# Design review: a minibinder against heme oxygenase

The target is heme oxygenase (biliverdin-producing): MTEPAVFSAVVRDRSHAAHSGSEGAGFMTDLMAGRGSLDDYAALVVQHWFIYDALEDAAGRLRANAAVAPFLSAALDRVPSIEADLDHLLGPAWRGSVVPLPTTVRYVERIREVAATWPGGLVAHHYTRYLGDLSGGQFIRRILARQFGFAEDGVRFYRFEEIADTRAFKEGYRELLDRAPWDPEEQERIVEEVLRAYRFNTELFDDLLADRAARVT

The starting binder is: SDAELARLIRRLGELLADPDSFAADIDETLTRAGRELRAAEDSPQYPRLHRALSRLVGIVVNGRFDPN

Predicted complex (target, then binder):
Amino acid sequence: MTEPAVFSAVVRDRSHAAHSGSEGAGFMTDLMAGRGSLDDYAALVVQHWFIYDALEDAAGRLRANAAVAPFLSAALDRVPSIEADLDHLLGPAWRGSVVPLPTTVRYVERIREVAATWPGGLVAHHYTRYLGDLSGGQFIRRILARQFGFAEDGVRFYRFEEIADTRAFKEGYRELLDRAPWDPEEQERIVEEVLRAYRFNTELFDDLLADRAARVT
Amino acid sequence: SDAELARLIRRLGELLADPDSFAADIDETLTRAGRELRAAEDSPQYPRLHRALSRLVGIVVNGRFDPN
């Protein structure tokens, strides 16, 4: 008989088994391979702005909530970096011209819904976005900076300047997940919400690919 | 050449099977695979290379590995 896996390991294993994110990454593949334009990249950054604006607003509203507060850190905040990137990519009046794609609308609505009714659901989205960014973002930043000639502006989203040791930060976050006072039913709910967040990300890339194709016709 | 593309596709498969063990190689491999994908647009290997690269990009974008 084997010991039950710790919750953070369950989340990782279930996420690996899903596989759906790799098929939905065609937009991002083309972008990172140099087959996308600067306009394609700006479209992605616009959608990130809507998502992280909602996520960080929700986190702020729950800053005193006992289930959520341990996971929150100002060092993770992405909105100021995204806004600096959009100023660089689109000029300072970009707020008047940006529109969320259909998946982005649904993702924002889900973040707001869980923030209002189910704090554990917000942790699922918080984990999915930020630990993903911490793990993969440095590779994405280097590739895109090289391809488009960015120094810092344009790719600030991928750099966590206030986190000196990303490995230690991620380990601490996983310990919080493992110690959370969630029974097995709540843990399964949170796993399903993590998988939903990955599906949103896949569908967002599909929206971006379709949006790109419509501009080229 | 097709032989070079086949070797690259195999390398991507190795990274996909155990991305944590090859984390130090991911940046170089993504960069090289992106360059070869652009060069291979008329190759019969293009769909295979694109699929393999897309799976690795998906893992990187979603952070479903530990580069520690």
């Amino acid at each position: 008989m084997t010991e039950p896996a710790v919750f953070s390991a369950v989340v990782r294993d279930r996420s690996h088994a899903a596989h759906s994110g790799s098929e939905g990454a065609g937009f991002m593949t083309d972008l990172m391979a140099g087959r996308g334009s600067l306009d394609d990249y700006a479209a992605l950054v616009v959608q990130h702005w809507f998502i992280y604006d909602a996520l960080e607003d929700a986190a702020g509203r729950l800053r005193a909530n006992a289930a959520v507060a341990p996971f929150l850190s100002a060092a993770l905040d992405r909105v100021p970096s995204i806004e600096a990137d959009l100023d660089h990519l689109l000029g300072p009046a970009w707020r008047g011209s940006v529109v969320p794609l259909p998946t982005t609308v649904r993702y924002v609505e889900r973040i707001r819904e869980v923030a209002a009714t189910w704090p554990g659901g917000l942790v699922a989205h918080h984990y999915t976005r930020y630990l993903g960014d911490l793990s993969g973002g440095q590779f994405i930043r280097r590739i895109l900076a090289r391809q488009f000639g960015f120094a810092e502006d344009g790719v600030r989203f991928y750099r966590f300047e206030e986190i000196a040791d990303t490995r230690a930060f991620k380990e601490g976050y996983r310990e919080l997940l493992d110690r959370a006072p969630w029974d097995p039913e709540e843990q399964e709910r949170i796993v399903e919400e993590v998988l939903r967040a990955y599906r949103f990300n896949t569908e967002l890339f599909d929206d971006l690919l379709a949006d790109r194709a419509a501009r080229v016709t | 050449s097709d032989a070079e593309l086949a070797r690259l596709i195999r390398r991507l498969g190795e990274l996909l099977a155990d991305p944590d063990s090859f984390a130090a190689d991911i940046d170089e491999t993504l960069t090289r695979a992106g360059r070869e994908l652009r060069a291979a647009e008329d190759s019969p290997q293009y769909p295979r290379l694109h699929r393999a690269l897309s799976r690795l990009v998906g893992i990187v974008v979603n952070g479903r590995f530990d580069p520690n």

All structures, and every verdict on whether an edit strengthens, weakens or maintains binding, are computed rather than measured.

## Trial 1: L30M, R38Y, R55N

In the starting binder, our first reference, Leu30 rests on target Ile143, Arg38 hydrogen-bonds to the backbone of target Ala33, and Arg55 has no lasting partner. For this variant, we'd expect binding to be far weaker than the reference's.

The binder shifts, with Met30, Tyr38 and Asn55 meeting target Phe139, Gly34 and Gly21, respectively. Hydrogen bonds to target Ala33 and Arg146 disappear, suggesting that the binder's second helix is less securely seated.

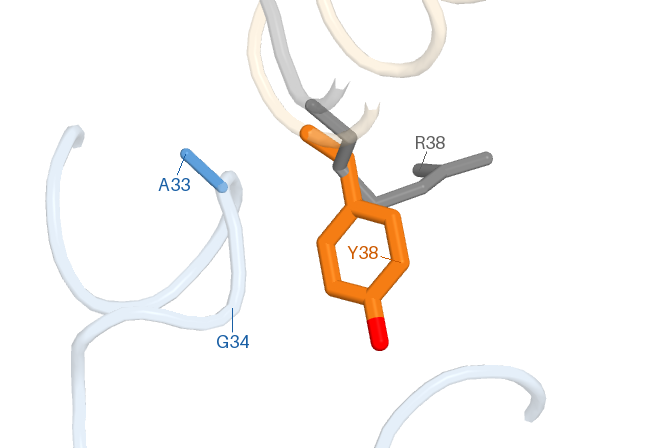
R38Y near target Ala33 and Gly34, with the old side chain gray, the new one orange and target residues blue. Here and below, any dashes link polar atoms that lie close in one sampled model; only those that persist from model to model count as bonds in the text.

## Trial 2: F65Y, P67N

In the binder's tail, Phe65 and Pro67 both lie against target Ser135 and Phe139, and Phe65 also covers target Gly136. The predicted classification of this pair is affinity-reducing.

Tyr65 hydrogen-bonds to the Ser135 backbone but leaves Gly136, while Asn67 only grazes the target. Neighboring binder Asp66 loses its salt bridges to target Lys170 and Arg174, which may account for part of the cost.

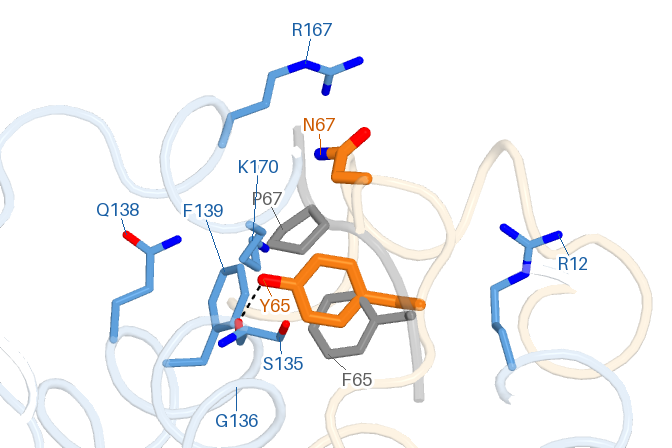
F65Y and P67N with target Ser135, Gly136, Phe139, Arg167 and Lys170.

## Trial 3: V57H, G63S

Val57, on the binder's third helix, nestles among target Met28, Thr29 and Met32, while binder Gly63 skims target Gly132, Ser135 and Gly136. The edited binder is a far weaker predicted hit than the reference.

No reliable bound arrangement emerges, so contacts cannot explain the result. A larger, polar histidine plausibly fits poorly between the methionines, but the serine could also contribute.

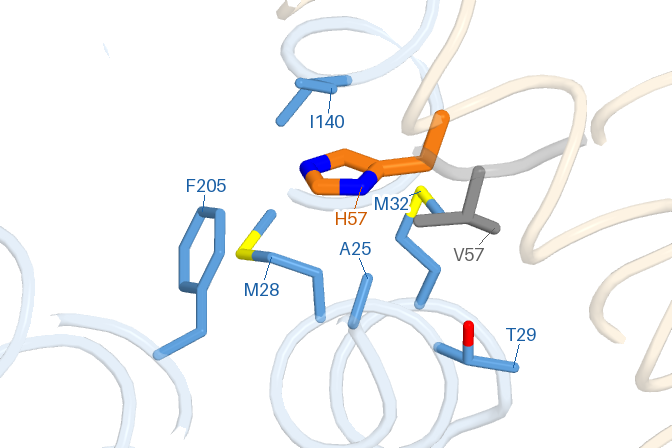
V57H with target Met28, Thr29 and Met32.

## Trial 4: N62F, G63Q, R64D

Where the binder's third helix ends, Asn62 hydrogen-bonds to target Asn201, Gly63 makes little contact, and Arg64 lies against target Ser15 and Tyr198. Swapping in these edits is predicted to make a far stronger binder, which becomes the reference.

Phe62 settles among target His19, Tyr198, Asn201 and Phe205, and Gln63 bonds to the backbone of target Arg12 and His16. Asp64 hydrogen-bonds to target Tyr127 and forms a salt bridge with target Arg174. Aromatic packing and a complementary charge probably both help, though their contributions are not isolated.

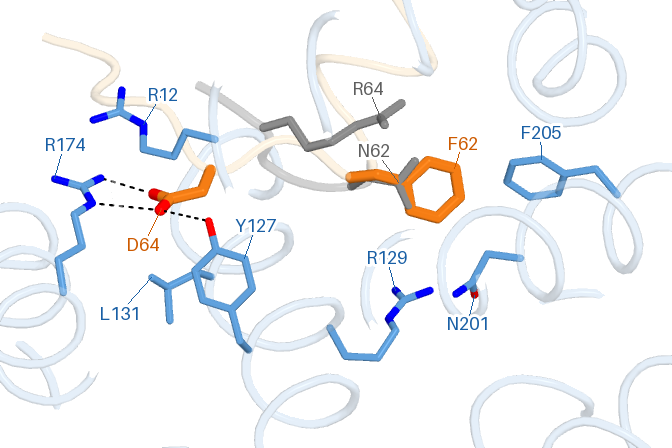
R64D and N62F with target Arg12, Tyr127, Arg174, Asn201 and Phe205.

## Trial 5: L37I, D64Q

Binder Leu37 leans on target Arg35, and binder Asp64 engages target Tyr127 and Arg174. Of the reference and this variant, the better predicted binder is the reference, by a wide margin.

Ile37 scarcely reaches Arg35. Gln64 hydrogen-bonds to target Gly132 and Tyr198 but gives up the Tyr127 bond and the salt bridge. A neutral amide seems a poor substitute for a carboxylate beside arginine.

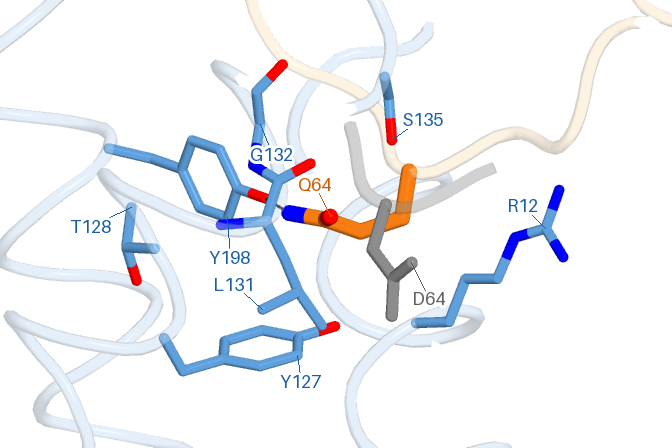
D64Q with target Tyr127, Leu131, Gly132 and Tyr198.

## Trial 6: V60L, F62M

Binder Val60 covers target Gly136, Phe139 and Ile140, while binder Phe62 sits by target Tyr198 and Phe205. Following these edits, the target is expected to be bound about as well as by the reference, which stays.

Leu60 keeps the same partners. Met62 retains Tyr198, leaves Phe205 and reaches target Thr128 and Arg129. Both sites appear to accept another hydrophobic shape.

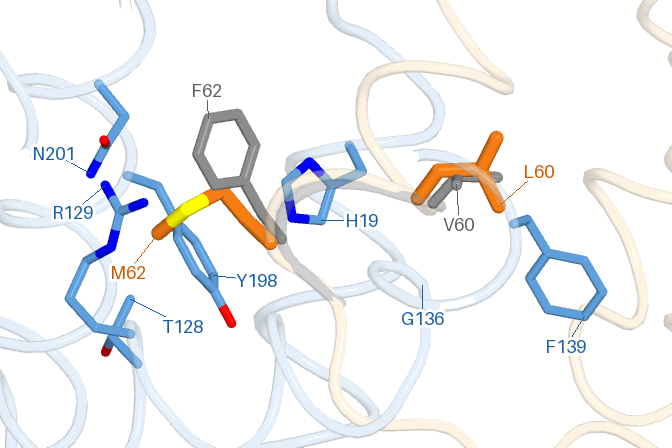
F62M and V60L with target Thr128, Arg129, Phe139 and Tyr198.

## Trial 7: P19I, L53F

Pro19, in a binder loop, brushes target His16, and binder Leu53 rests on target Thr29. We'd expect this variant to bind more weakly than the reference.

Ile19 finds no stable partner, and the larger Phe53 still meets only Thr29. Binder Leu16 and Asp20 lose their respective links to target His16 and Arg12, perhaps because the loop rearranges, but the contacts leave the cause uncertain.

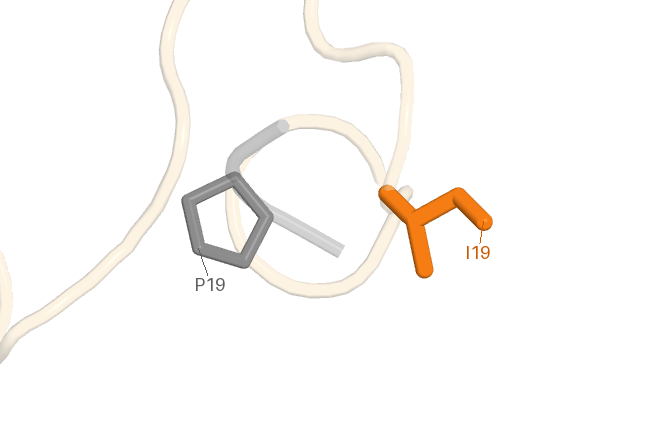
P19I, with no target residue near enough to draw.

## Trial 8: R55A, F62V, F65L

Binder Arg55 makes only glancing contact, Phe62 sits among the target's aromatic rings, and Phe65 covers target Ser135, Gly136 and Phe139. This combination is computed to be affinity-reducing.

Ala55 remains peripheral. Val62 no longer reaches target His19 or Phe205, and Leu65 keeps its backbone hydrogen bonds but loses Gly136 and Phe139. The smaller side chains probably leave both patches underfilled.

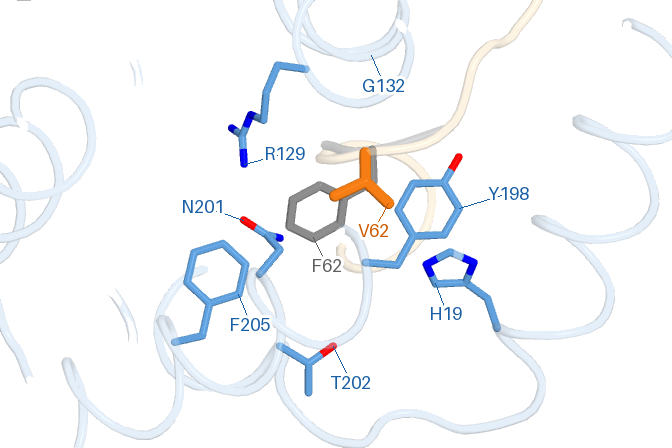
F62V with target His19, Tyr198, Asn201 and Phe205.

## Trial 9: G34V, V57Y

Binder Gly34 hardly reaches target Ala33, while binder Val57 contacts target Ala25, Met28, Thr29 and Met32. With these edits, the binder is modelled as a weaker hit than the reference.

Val34 adds packing against Met32 and Ala33, whereas Tyr57 loses Ala25. Binder Leu37 and Arg38 also stop packing against target Arg35. Together with trial 3, this suggests that position 57 has little room for a ring, although neither trial isolates it.

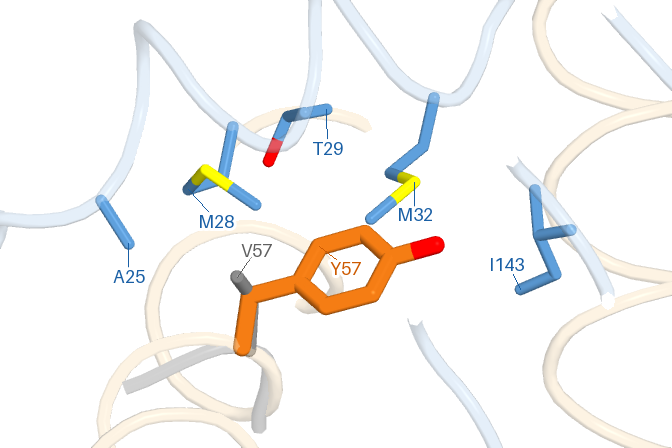
V57Y with target Ala25, Met28, Thr29 and Met32.

## Trial 10: L37E, F62Y, D64W

Binder Leu37 touches target Arg35, Phe62 lies against target Tyr198 and Phe205, and Asp64 pairs with target Arg174. Introducing these edits is predicted to leave a far weaker binder.

The binder docks differently. Glu37 forms a salt bridge with Arg35, Tyr62 sits by target His16 and His19, and Trp64 moves to a patch including target Met28, His48 and Ile140. Bulky, uncharged tryptophan probably cannot occupy the aspartate's polar site.

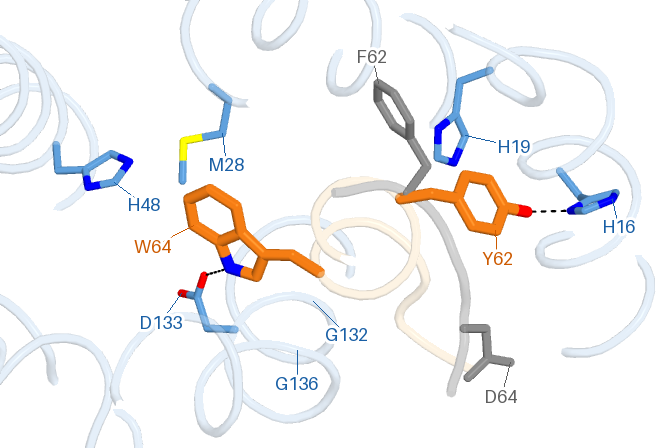
D64W and F62Y, binders superimposed, with target His16, His19, Met28 and His48.

## Trial 11: L16R, F62Y

Leu16, on the binder's first helix, touches target Ser20 and bonds through its backbone to target His16. Binder Phe62 contacts target His19, Tyr198, Asn201 and Phe205. Of the reference and the variant, neither is predicted to bind clearly better, so the reference stays.

Arg16 keeps the His16 bond and adds one to the His19 backbone. Tyr62 preserves the ring's packing and bonds to the Asn201 backbone. Tyrosine thus looks tolerable, pointing to the other edits as the likelier problem in trial 10.

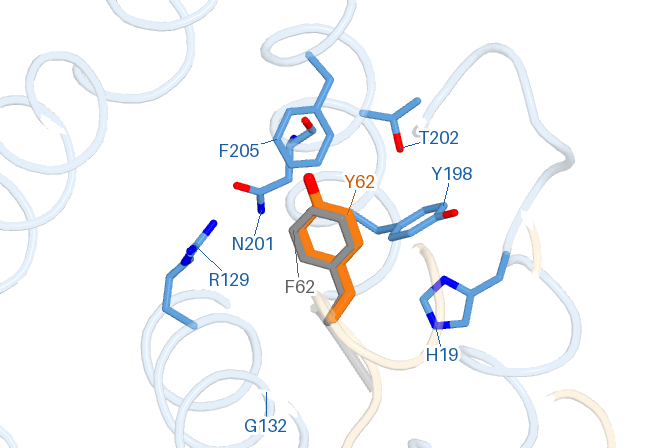
F62Y with target His19, Tyr198, Asn201 and Phe205.

## Trial 12: A23S, D27E

On the binder's second helix, Ala23 grazes target Phe139 and Asp27 forms a salt bridge with target Arg142. Following these edits, the target is expected to be bound better, and the variant becomes the reference.

Both new residues lie against Phe139, and Glu27 pairs with target Arg146 as well as Arg142. Glutamate's extra methylene likely provides the reach to span both arginines, though serine may share the credit.

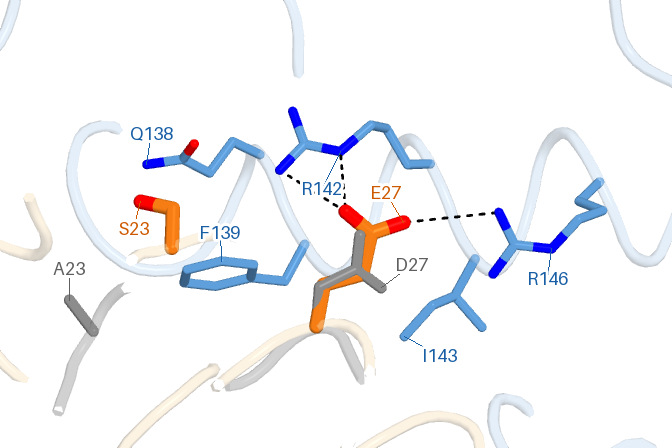
D27E and A23S with target Phe139, Arg142 and Arg146.

## Trial 13: R38N, H50S

Binder Arg38 lies along target Arg35, while binder His50 touches target Gly26 and hydrogen-bonds to target Asp30. For this variant, we'd expect weaker binding than the reference's.

Asn38 keeps Arg35 and adds a bond to the backbone of target Ala33, but Ser50 makes no lasting contact. The likelier cost is that serine is too short to reach Asp30.

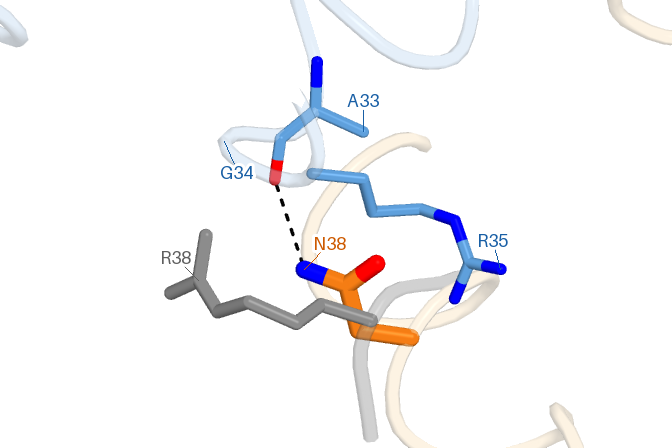
R38N with target Ala33, Gly34 and Arg35.

## Trial 14: Y46D, F62W, N68Y

Binder Tyr46 and Asn68 hydrogen-bond to target Arg35 and Arg167, respectively, and binder Phe62 nests against target Tyr198, Asn201 and Phe205. The prediction classes these edits as strongly affinity-reducing.

The variant cannot be placed on the target with confidence, so the cause is unresolved. Tryptophan may overfill a site that accepts phenylalanine, tyrosine and methionine, but either other edit could matter.

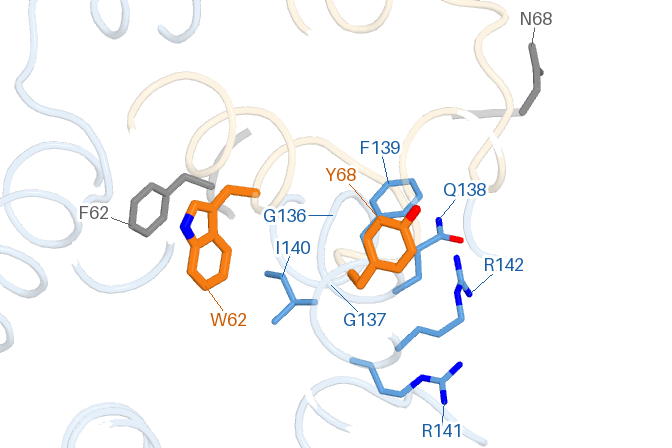
F62W and N68Y, overlaid on the reference's pose, with target residues Gly136 through Arg142.

## Trial 15: T31Q, I59L

Binder Thr31 hydrogen-bonds to target Arg146, and binder Ile59 touches target His19. The edited binder is predicted to be a hit comparable to the reference, which is retained.

Gln31 keeps the bond and adds target Ile143, while Leu59 also reaches target His16. Losses elsewhere, including binder Gln63's hydrogen bond to His16, may offset these gains.

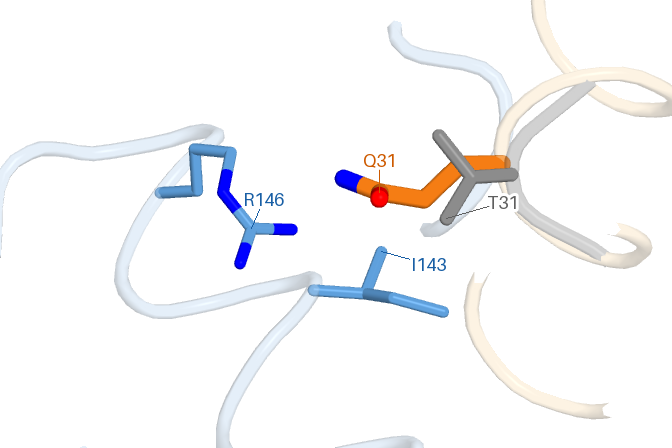
T31Q with target Ile143 and Arg146.

## Trial 16: G34L, P67D

Binder Gly34 only brushes target Ala33. Binder Pro67 rests on target Phe139 and bonds through its backbone to target Arg167. Swapping in this pair is predicted to give a stronger binder, which becomes the reference.

Leu34 spans target Met32, Ala33 and Ile143, plausibly filling a hydrophobic gap that glycine leaves open. Asp67 gives up Phe139 but keeps the backbone bond and adds a hydrogen bond to target Gln138. Either edit could drive the gain.

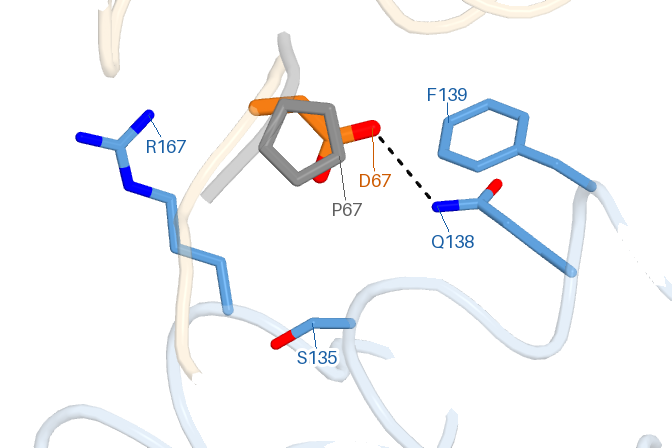
P67D with target Ser135, Gln138, Phe139 and Arg167.

## Trial 17: D20T, D64L

Binder Asp20 lightly contacts target Arg167, while binder Asp64 bonds to target Tyr127 and pairs with target Arg174. Between this variant and the reference, the reference is by far the better predicted binder.

The binder adopts a different pose, with Thr20 unengaged and Leu64 against target Gly136 and Phe139. As with glutamine and tryptophan, losing the carboxylate at position 64 probably removes an anchor.

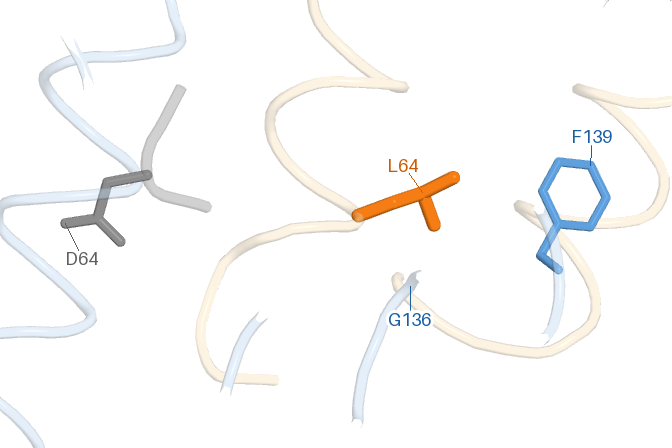
D64L, binders superimposed, with target Gly136 and Phe139.

## What the target wants

The best design comes from trial 16 and is predicted to bind far more strongly than the start, with a confidently modelled interface. It carries A23S, D27E, G34L, N62F, G63Q, R64D and P67D: SDAELARLIRRLGELLADPDSFSADIEETLTRALRELRAAEDSPQYPRLHRALSRLVGIVVFQDFDDN

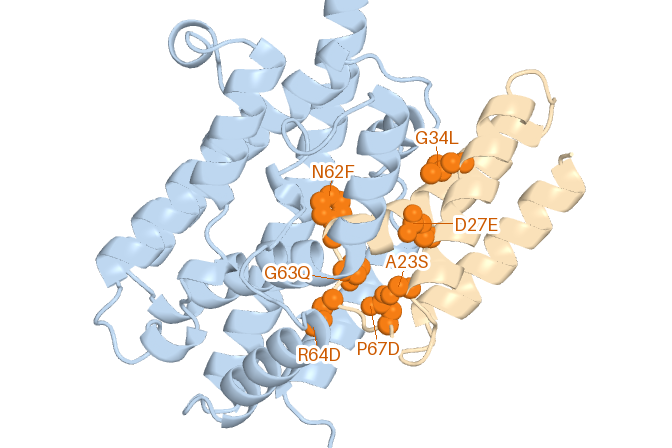
The final complex, with the target pale blue, the binder pale orange and side chains that differ from the start as orange spheres.

The predictions most consistently favor aspartate at binder position 64, facing target Tyr127 and Arg174, and a sizeable hydrophobic side chain at 62, against target Tyr198 and Asn201. Phenylalanine, methionine and tyrosine all appear to suit 62. Nearby, they favor keeping binder Gln63, Phe65 over target Gly136 and Phe139, and an acidic tail beside target Arg167 and Lys170.

Along the binder's helices, they favor Ser23 with Glu27 by target Phe139, Arg142 and Arg146, Leu34 against target Met32 and Ile143, and His50 reaching target Asp30. Aliphatic residues suit the third helix: valine at 57, and valine or leucine at 60.

They argue against rings at binder position 57, valine or tryptophan at 62, and uncharged replacements for Asp64. Because every trial combines edits, each of these preferences remains an inference.